Client: The target is protein STIG1 from Solanum lycopersicum: SVTNHTYSTTNSYTNVALSARKVVFPPPRQLGKDNSDDDDLICKTCKRLSEHRTCCFNYFCVDLFTNRFNCGSCGLVCIVGTRCCGGICVDIKKDNGNCGKCNNVCSPGQNCSFGLCVSA

The starting nanobody, numbered sequentially along its chain, is: ELQLVESGGGLVQAGGSLTVSCAASGDISRLFVMGWSRQAPGKERELVAEIFRGGFTSYADTVKGRFTISRDNAKNTLYLQMNSLKPEDTAMYYCAAPELSGVDDFPDHWGQGTQVTVSG

Folding the sequences together gives this model.
Amino acid sequence: SVTNHTYSTTNSYTNVALSARKVVFPPPRQLGKDNSDDDDLICKTCKRLSEHRTCCFNYFCVDLFTNRFNCGSCGLVCIVGTRCCGGICVDIKKDNGNCGKCNNVCSPGQNCSFGLCVSA
Amino acid sequence: ELQLVESGGGLVQAGGSLTVSCAASGDISRLFVMGWSRQAPGKERELVAEIFRGGFTSYADTVKGRFTISRDNAKNTLYLQMNSLKPEDTAMYYCAAPELSGVDDFPDHWGQGTQVTVSG
């Protein structure tokens, strides 16, 4: 089945909303650190590491394509049972295009059931 | 570094209840998220419950309504109350917390686990 192609084309963020809830926090790891410029330097160099990285909360340089707590956008958390695949929270137990893990596409005639591609 | 020690596992009959605990060596009140995962023999480890710093919780579909995650910041302890236990809940249960201040995904820092065995 080609569910990911349709999923991505027609309404990717709507499908994410079924699987995810937005949780926005200040990062807890700014834990009484000294007043160094390290955080500023991390953010200034963040995009040099990869195009998918962005600086969240002025502290974290995260990969929006894979980070479960900042999936597609800073603070967009993938809920339990979902994973960040290409910036979208997907239910790896049911999604035919990301079955069991990101980019594991079930063959035609199969459906994803509990994270495994099985014949319908 | 933060050390996590699970306890409270044991043998319980189907339909019964059990609470597992995770004692932390450091202050958990500043952690962004803590969670419980489990691994049954021959299966992949799965995340079953999470609790975020603001009190928001998230559960895997297989345990919703039966399991409750909570934490006591004064005791530096995370709990998982498990009710209506089924044989398929048999697994080694691990707690997790981030130590990450880095640039990528939330790392899995797990304890040694506590065995829960559900008979019947």
């Amino acid at each position: 089945s080609v569910t990911n192609h349709t999923y991505s084309t027609t309404n990717s963020y709507t499908n994410v909303a079924l699987s995810a809830r937005k949780v926005v926090f200040p990062p807890p790891r700014q834990l009484g650190k000294d007043n160094s410029d390290d955080d500023d330097l991390i953010c200034k160099t963040c995009k040099r590491l990869s195009e998918h990285r962005t600086c969240c909360f002025n502290y974290f340089c995260v990969d929006l394509f894979t980070n479960r707590f900042n999936c597609g956008s800073c603070g967009l958390v993938c809920i339990v049972g979902t994973r960040c695949c290409g910036g979208i929270c997907v239910d790896i137990k049911k999604d035919n295009g990301n079955c069991g893990k990101c980019n594991n596409v079930c063959s035609p005639g199969q459906n994803c059931s509990f994270g495994l591609c099985v014949s319908a | 570094e933060l050390q996590l020690v699970e306890s409270g596992g044991g043998l319980v009959q189907a339909g019964g209840s059990l609470t597992v605990s995770c004692a932390a060596s450091g202050d958990i009140s500043r952690l962004f998220v803590m969670g419980w995962s489990r691994q049954a023999p021959g299966k992949e480890r799965e995340l079953v419950a999470e609790i975020f710093r603001g009190g928001f919780t998230s559960y895997a579909d297989t345990v919703k309504g039966r399991f409750t995650i909570s934490r006591d910041n004064a005791k530096n302890t995370l709990y998982l109350q498990m009710n209506s236990l089924k044989p398929e809940d048999t697994a080694m249960y691990y707690c997790a917390a981030p130590e990450l201040s880095g640039v990528d995904d939330f790392p899995d820092h797990w304890g040694q686990g506590t065995q829960v065995t559900v008979s019947g």

Consultant: All structures and binding effects here are computational predictions, with no experimental measurements behind them.

Client: Is L31I/D104G, in the binder's CDR1 and CDR3, a gain-of-affinity pair? The starting design has no reliable docking position, so the old contacts are unknown.

Consultant: No, it probably reduces predicted affinity. The variant cannot be placed reliably either, so no contact explains the result. The starting design remains the parent, the design the next trial builds on.

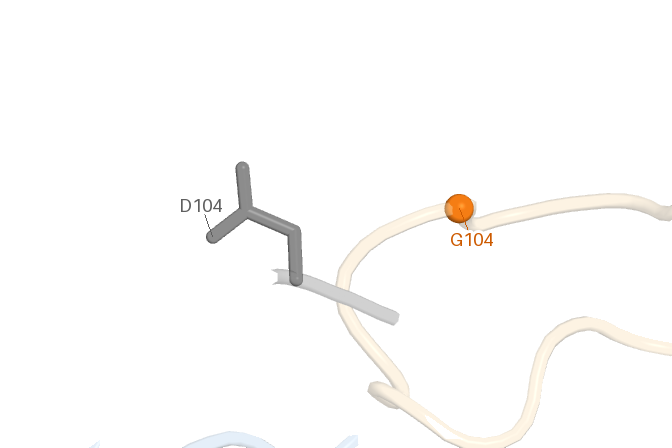
D104G, with the old side chain gray and the new one orange; target residues, otherwise blue, are too distant to be drawn. Here and below, any dashes link polar atoms that lie close in one sampled model; some don't hold up in repeat predictions, and the text doesn't count them.

Client: Give me a call on F56V/F106Y, in CDR2 and CDR3, again without known contacts: keep, cut, or indifferent?

Consultant: Cut; predicted binding probably worsens. One mutation removes an aromatic ring and the other adds a hydroxyl, but the placement remains too uncertain to interpret either.

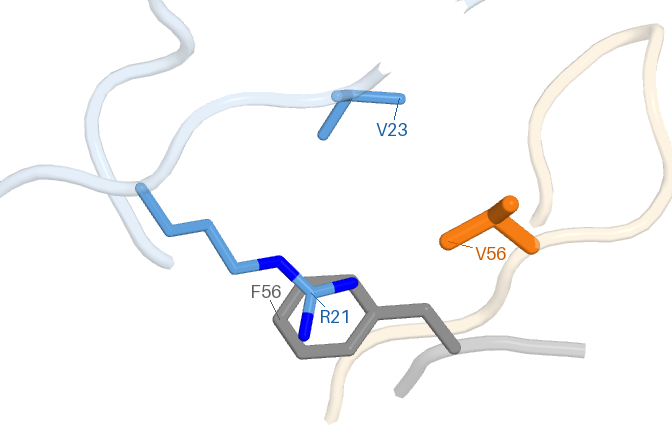
F56V with target R21 and V23.

Client: Does G54N/F106T, in the same two loops of this unplaced parent, improve complementarity with the target?

Consultant: Yes, predicted binding improves, and this becomes the parent. Neither new residue touches the target consistently, so contacts don't explain the gain. Replacing a flexible glycine or a bulky ring may change the loops' preferred shapes.

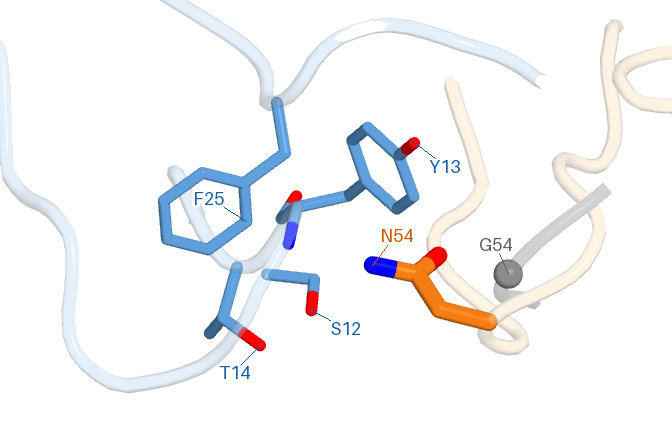
G54N with target S12, Y13, T14 and F25.

Client: Binder R53 grazes target P28, binder F56 has no consistent partner, and L100 in CDR3 rests against target P27, F60 and F69. Does R53L/F56T/L100M gain affinity?

Consultant: Yes, predicted affinity improves, and all three carry forward. The binder repositions, with L53 against target L31 and T56 free. M100 retains target F60 and F69 and adds a backbone hydrogen bond to target N67. Flexible methionine may suit those rings, though this trial alone cannot assign credit.

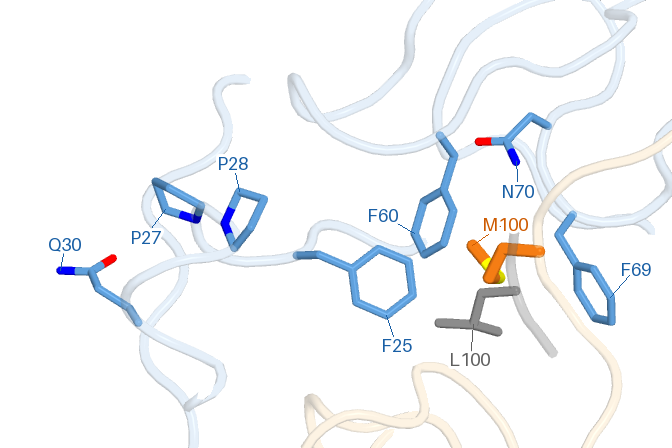
L100M with target P27, F60, F69 and their neighbors.

Client: Binder Y59 in CDR2 brushes target V80, and V103 in CDR3 brushes target T66. Your call on Y59I/V103W: keep, cut, or indifferent?

Consultant: Cut; predicted binding worsens greatly, and the binder loses any dependable placement. Tryptophan may be too bulky here, but either mutation could be responsible.

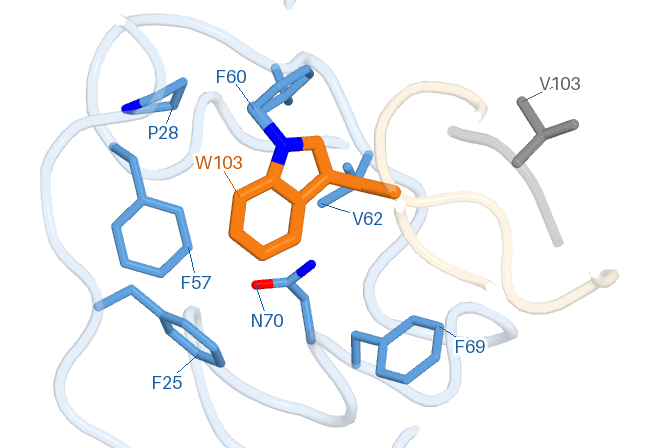
V103W with target residues including F57, F60, V62 and F69.

Client: In CDR3, S101 lightly touches target C61, V62 and N67, V103 grazes target T66, and P107 has no regular contact. Does S101L/V103Y/P107R improve complementarity?

Consultant: No, modelled binding worsens. In a shifted pose, L101 meets target F69 and its backbone bonds to target R68, Y103 hydrogen-bonds to target T66, and R107 stays free. Binder R30 gains a salt bridge to target D34. However, binder P98 loses target F69, and M100 loses target F60 and N67. Those losses may outweigh the additions.

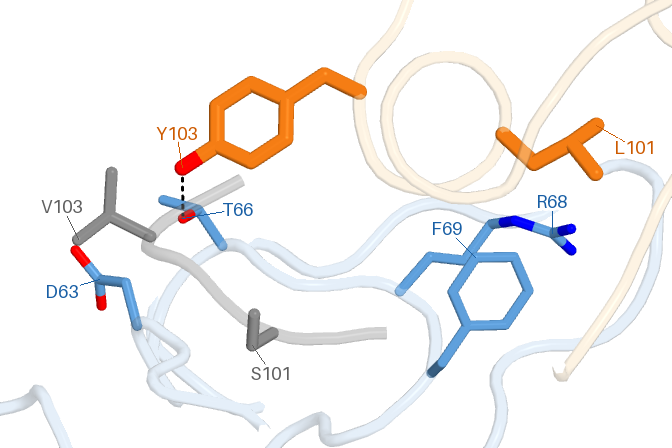
S101L/V103Y with target D63, T66, R68 and F69.

Client: Starting from those same light contacts, is S101I/V103Q a gain-of-affinity pair?

Consultant: No, predicted affinity falls sharply, leaving no trustworthy pose to inspect. Branched isoleucine might strain a loop that accommodates serine, but its effect cannot be separated from glutamine's.

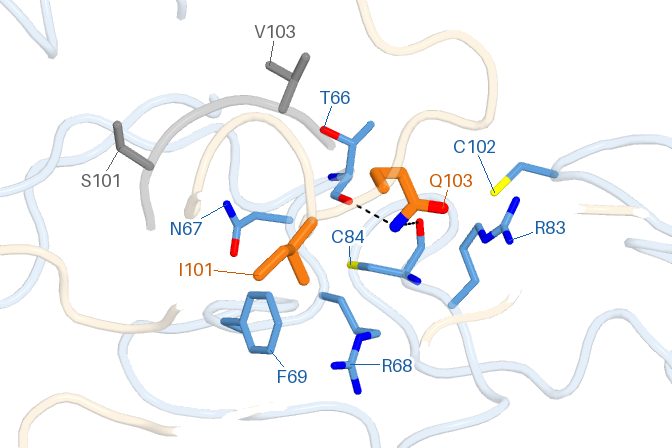
S101I/V103Q with target residues including T66, N67, R68 and F69.

Client: Binder N54 skims target V24 and F25, while D105 in CDR3 lies against target R68. Keep, cut, or indifferent on N54M/D105Q?

Consultant: Cut; computed binding is far worse, and the complex becomes uncertain. Removing a negative charge beside arginine is a plausible cause, although methionine may contribute.

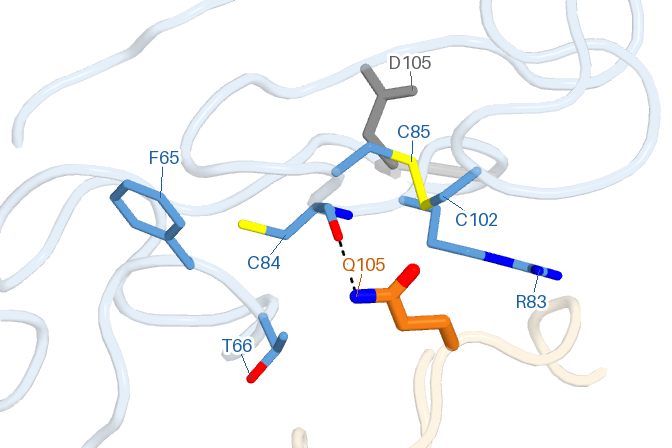
D105Q with target residues including F65, T66 and R83.

Client: In CDR2, L53 leans on target L31 and T56 has no stable contact. Does reverting them with L53R/T56F improve the fit?

Consultant: Yes, predicted binding improves, giving a new parent. Binder R53 only grazes target L31, but F56 now packs against target F25, and that aromatic pairing may explain the gain. L100M is now the only difference from the lower-ranked G54N/F106T design, so it appears helpful by itself.

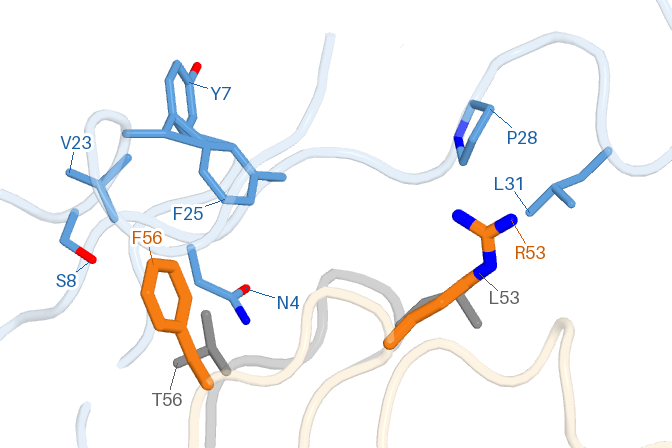
L53R/T56F with target residues including V23, F25, P28 and L31.

Client: In CDR3, P98 contacts target F69 and S101 contacts target F60. M100 touches target F57 and F60, with a backbone bond to target N67. Does P98G/M100H/S101T raise affinity?

Consultant: No, it reduces predicted affinity. The binder shifts: H100 keeps target F60, while T101 reaches target P28 and F69 and takes over the N67 bond. Binder G98 and V33 both lack the parent's contacts with target F69. Glycine may cost packing and loosen the loop.

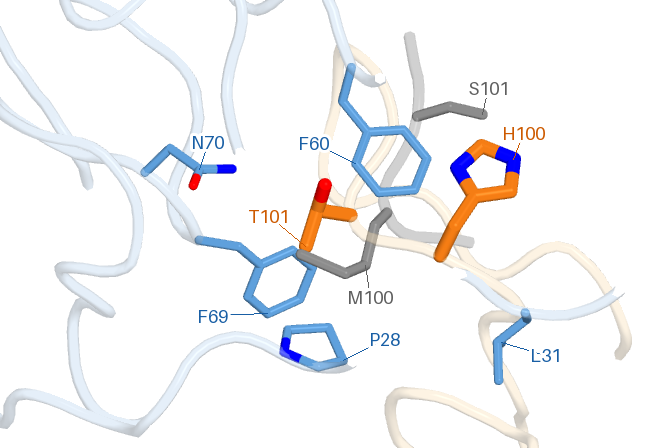
M100H/S101T with target P28, L31, F60, F69 and N70.

Client: S58 in CDR2 sits against target V80 and hydrogen-bonds to its backbone, and binder S101 touches target F60. What is your call on S58D/S101G?

Consultant: Indifferent; predicted binding is flat, so the parent stays. D58 preserves both V80 interactions, suggesting another small polar residue can serve, while G101 makes only glancing contact. As the pose moves, binder F56 trades target F25 for H5 and Y7, so gains may offset losses.

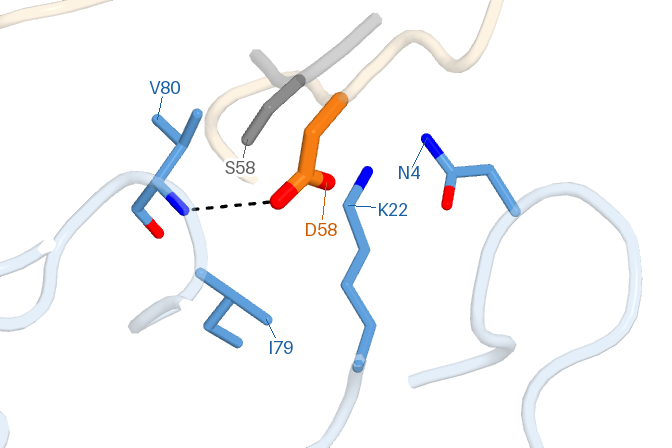
S58D with target N4, K22, I79 and V80.

Client: R30 in CDR1 rests on target L31. Binder P98 still meets target F69, and M100 meets target F57, F60 and N67. Does R30S/P98K/M100H improve complementarity?

Consultant: Yes, modelled binding improves, and this becomes the parent. S30 is free, while K98 and H100 retain target F69 and F60, respectively. The pose adjusts, and binder S101 leaves target F60 to hydrogen-bond with N70. Binder V103's backbone bonds to target N67, and D105 bonds to the backbone of target R68. This network may drive the gain. M100H also appeared in a losing trial, so its neighbors probably matter: lysine offers a hydrocarbon stem for packing, which glycine lacks.

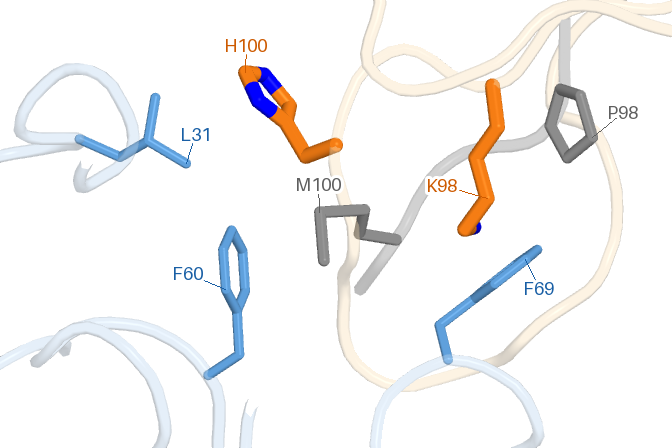
P98K/M100H with target L31, F60 and F69.

Client: Binder K98 lies on target F69, and G102 in CDR3 skims target F60, V62, N67 and N70. Is K98L/G102W a gain-of-affinity pair?

Consultant: No, predicted affinity is about unchanged, and the parent stays. L98 keeps target F69, and W102 reaches target P28, L31 and F60. The binder moves, gaining backbone bonds to target Y7 but losing those hydrogen bonds to target N67 and N70, apparently an even exchange.

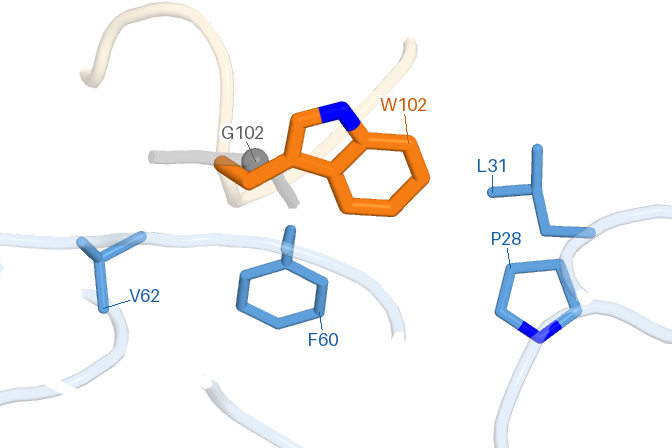
G102W with target P28, L31, F60 and V62.

Client: Binder L31 has no consistent partner, and V103's backbone bonds to target N67. Keep, cut, or indifferent on L31F/V103L?

Consultant: Indifferent; expected binding is flat, so neither carries forward. F31 remains free and L103 settles against target F60. Leucine seems tolerated, but extra contacts elsewhere, including binder N54's hydrogen bond to target N4, bring no clear benefit.

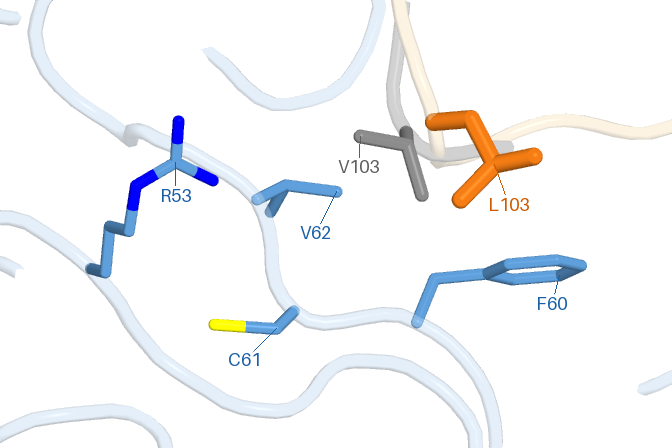
V103L with target R53, F60, C61 and V62.

Client: Binder Y59 grazes target V80, and H100 rests on target F60. Does Y59I/H100V improve complementarity?

Consultant: No, predicted binding is essentially unchanged, and the parent stays. Both replacements preserve those contacts, suggesting that target F60 accepts several kinds of partner. Y59I's tolerance here points toward V103W as the cause of the earlier large drop, though the parent differs.

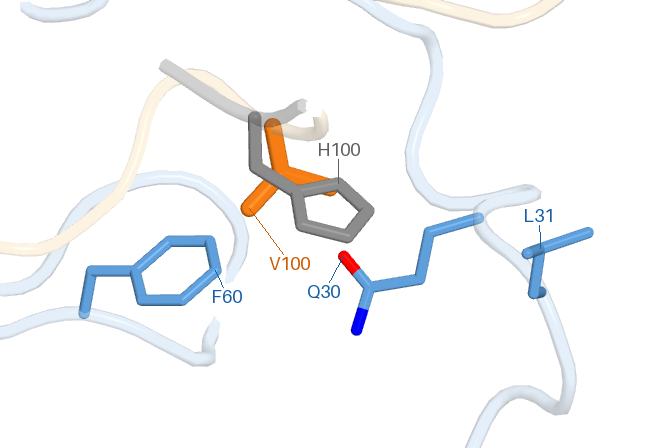
H100V with target Q30, L31 and F60.

Client: Which design ranks best overall?

Consultant: The one carrying R30S/G54N/P98K/L100H/F106T relative to the start: ELQLVESGGGLVQAGGSLTVSCAASGDISSLFVMGWSRQAPGKERELVAEIFRNGFTSYADTVKGRFTISRDNAKNTLYLQMNSLKPEDTAMYYCAAKEHSGVDDTPDHWGQGTQVTVSG

Its predicted binding is far better than the starting design's, with moderate confidence in the interface.

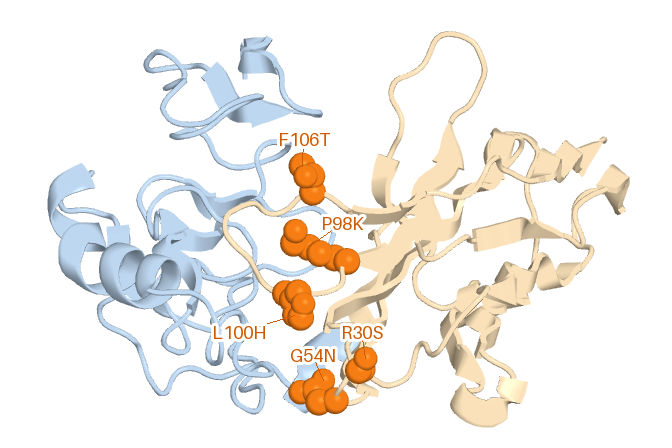
The final complex, with the target pale blue, the binder pale orange and side chains that differ from the start as orange spheres.

Client: What does this target want from a binder?

Consultant: The predictions favor covering its hydrophobic patches. Aromatic binder F32 and F52 meet target F25 and F69, with N54 also against F25 and F56 against target R21 and V23. Binder positions 98 and 100 appear to need enough side chain to reach target F69 and F60. Binder L47 and a small hydrogen-bonding residue at 58 hold target V80.

They also favor acidic binder E50 and D105 around target R68, a small residue such as serine at 101 near target N70, and valine or leucine at 103.

Be wary of enlarging binder 101, putting aromatics or glutamine at 103, glycine at 98, or neutralizing D105. Each accompanies weaker predicted binding, though always alongside other mutations.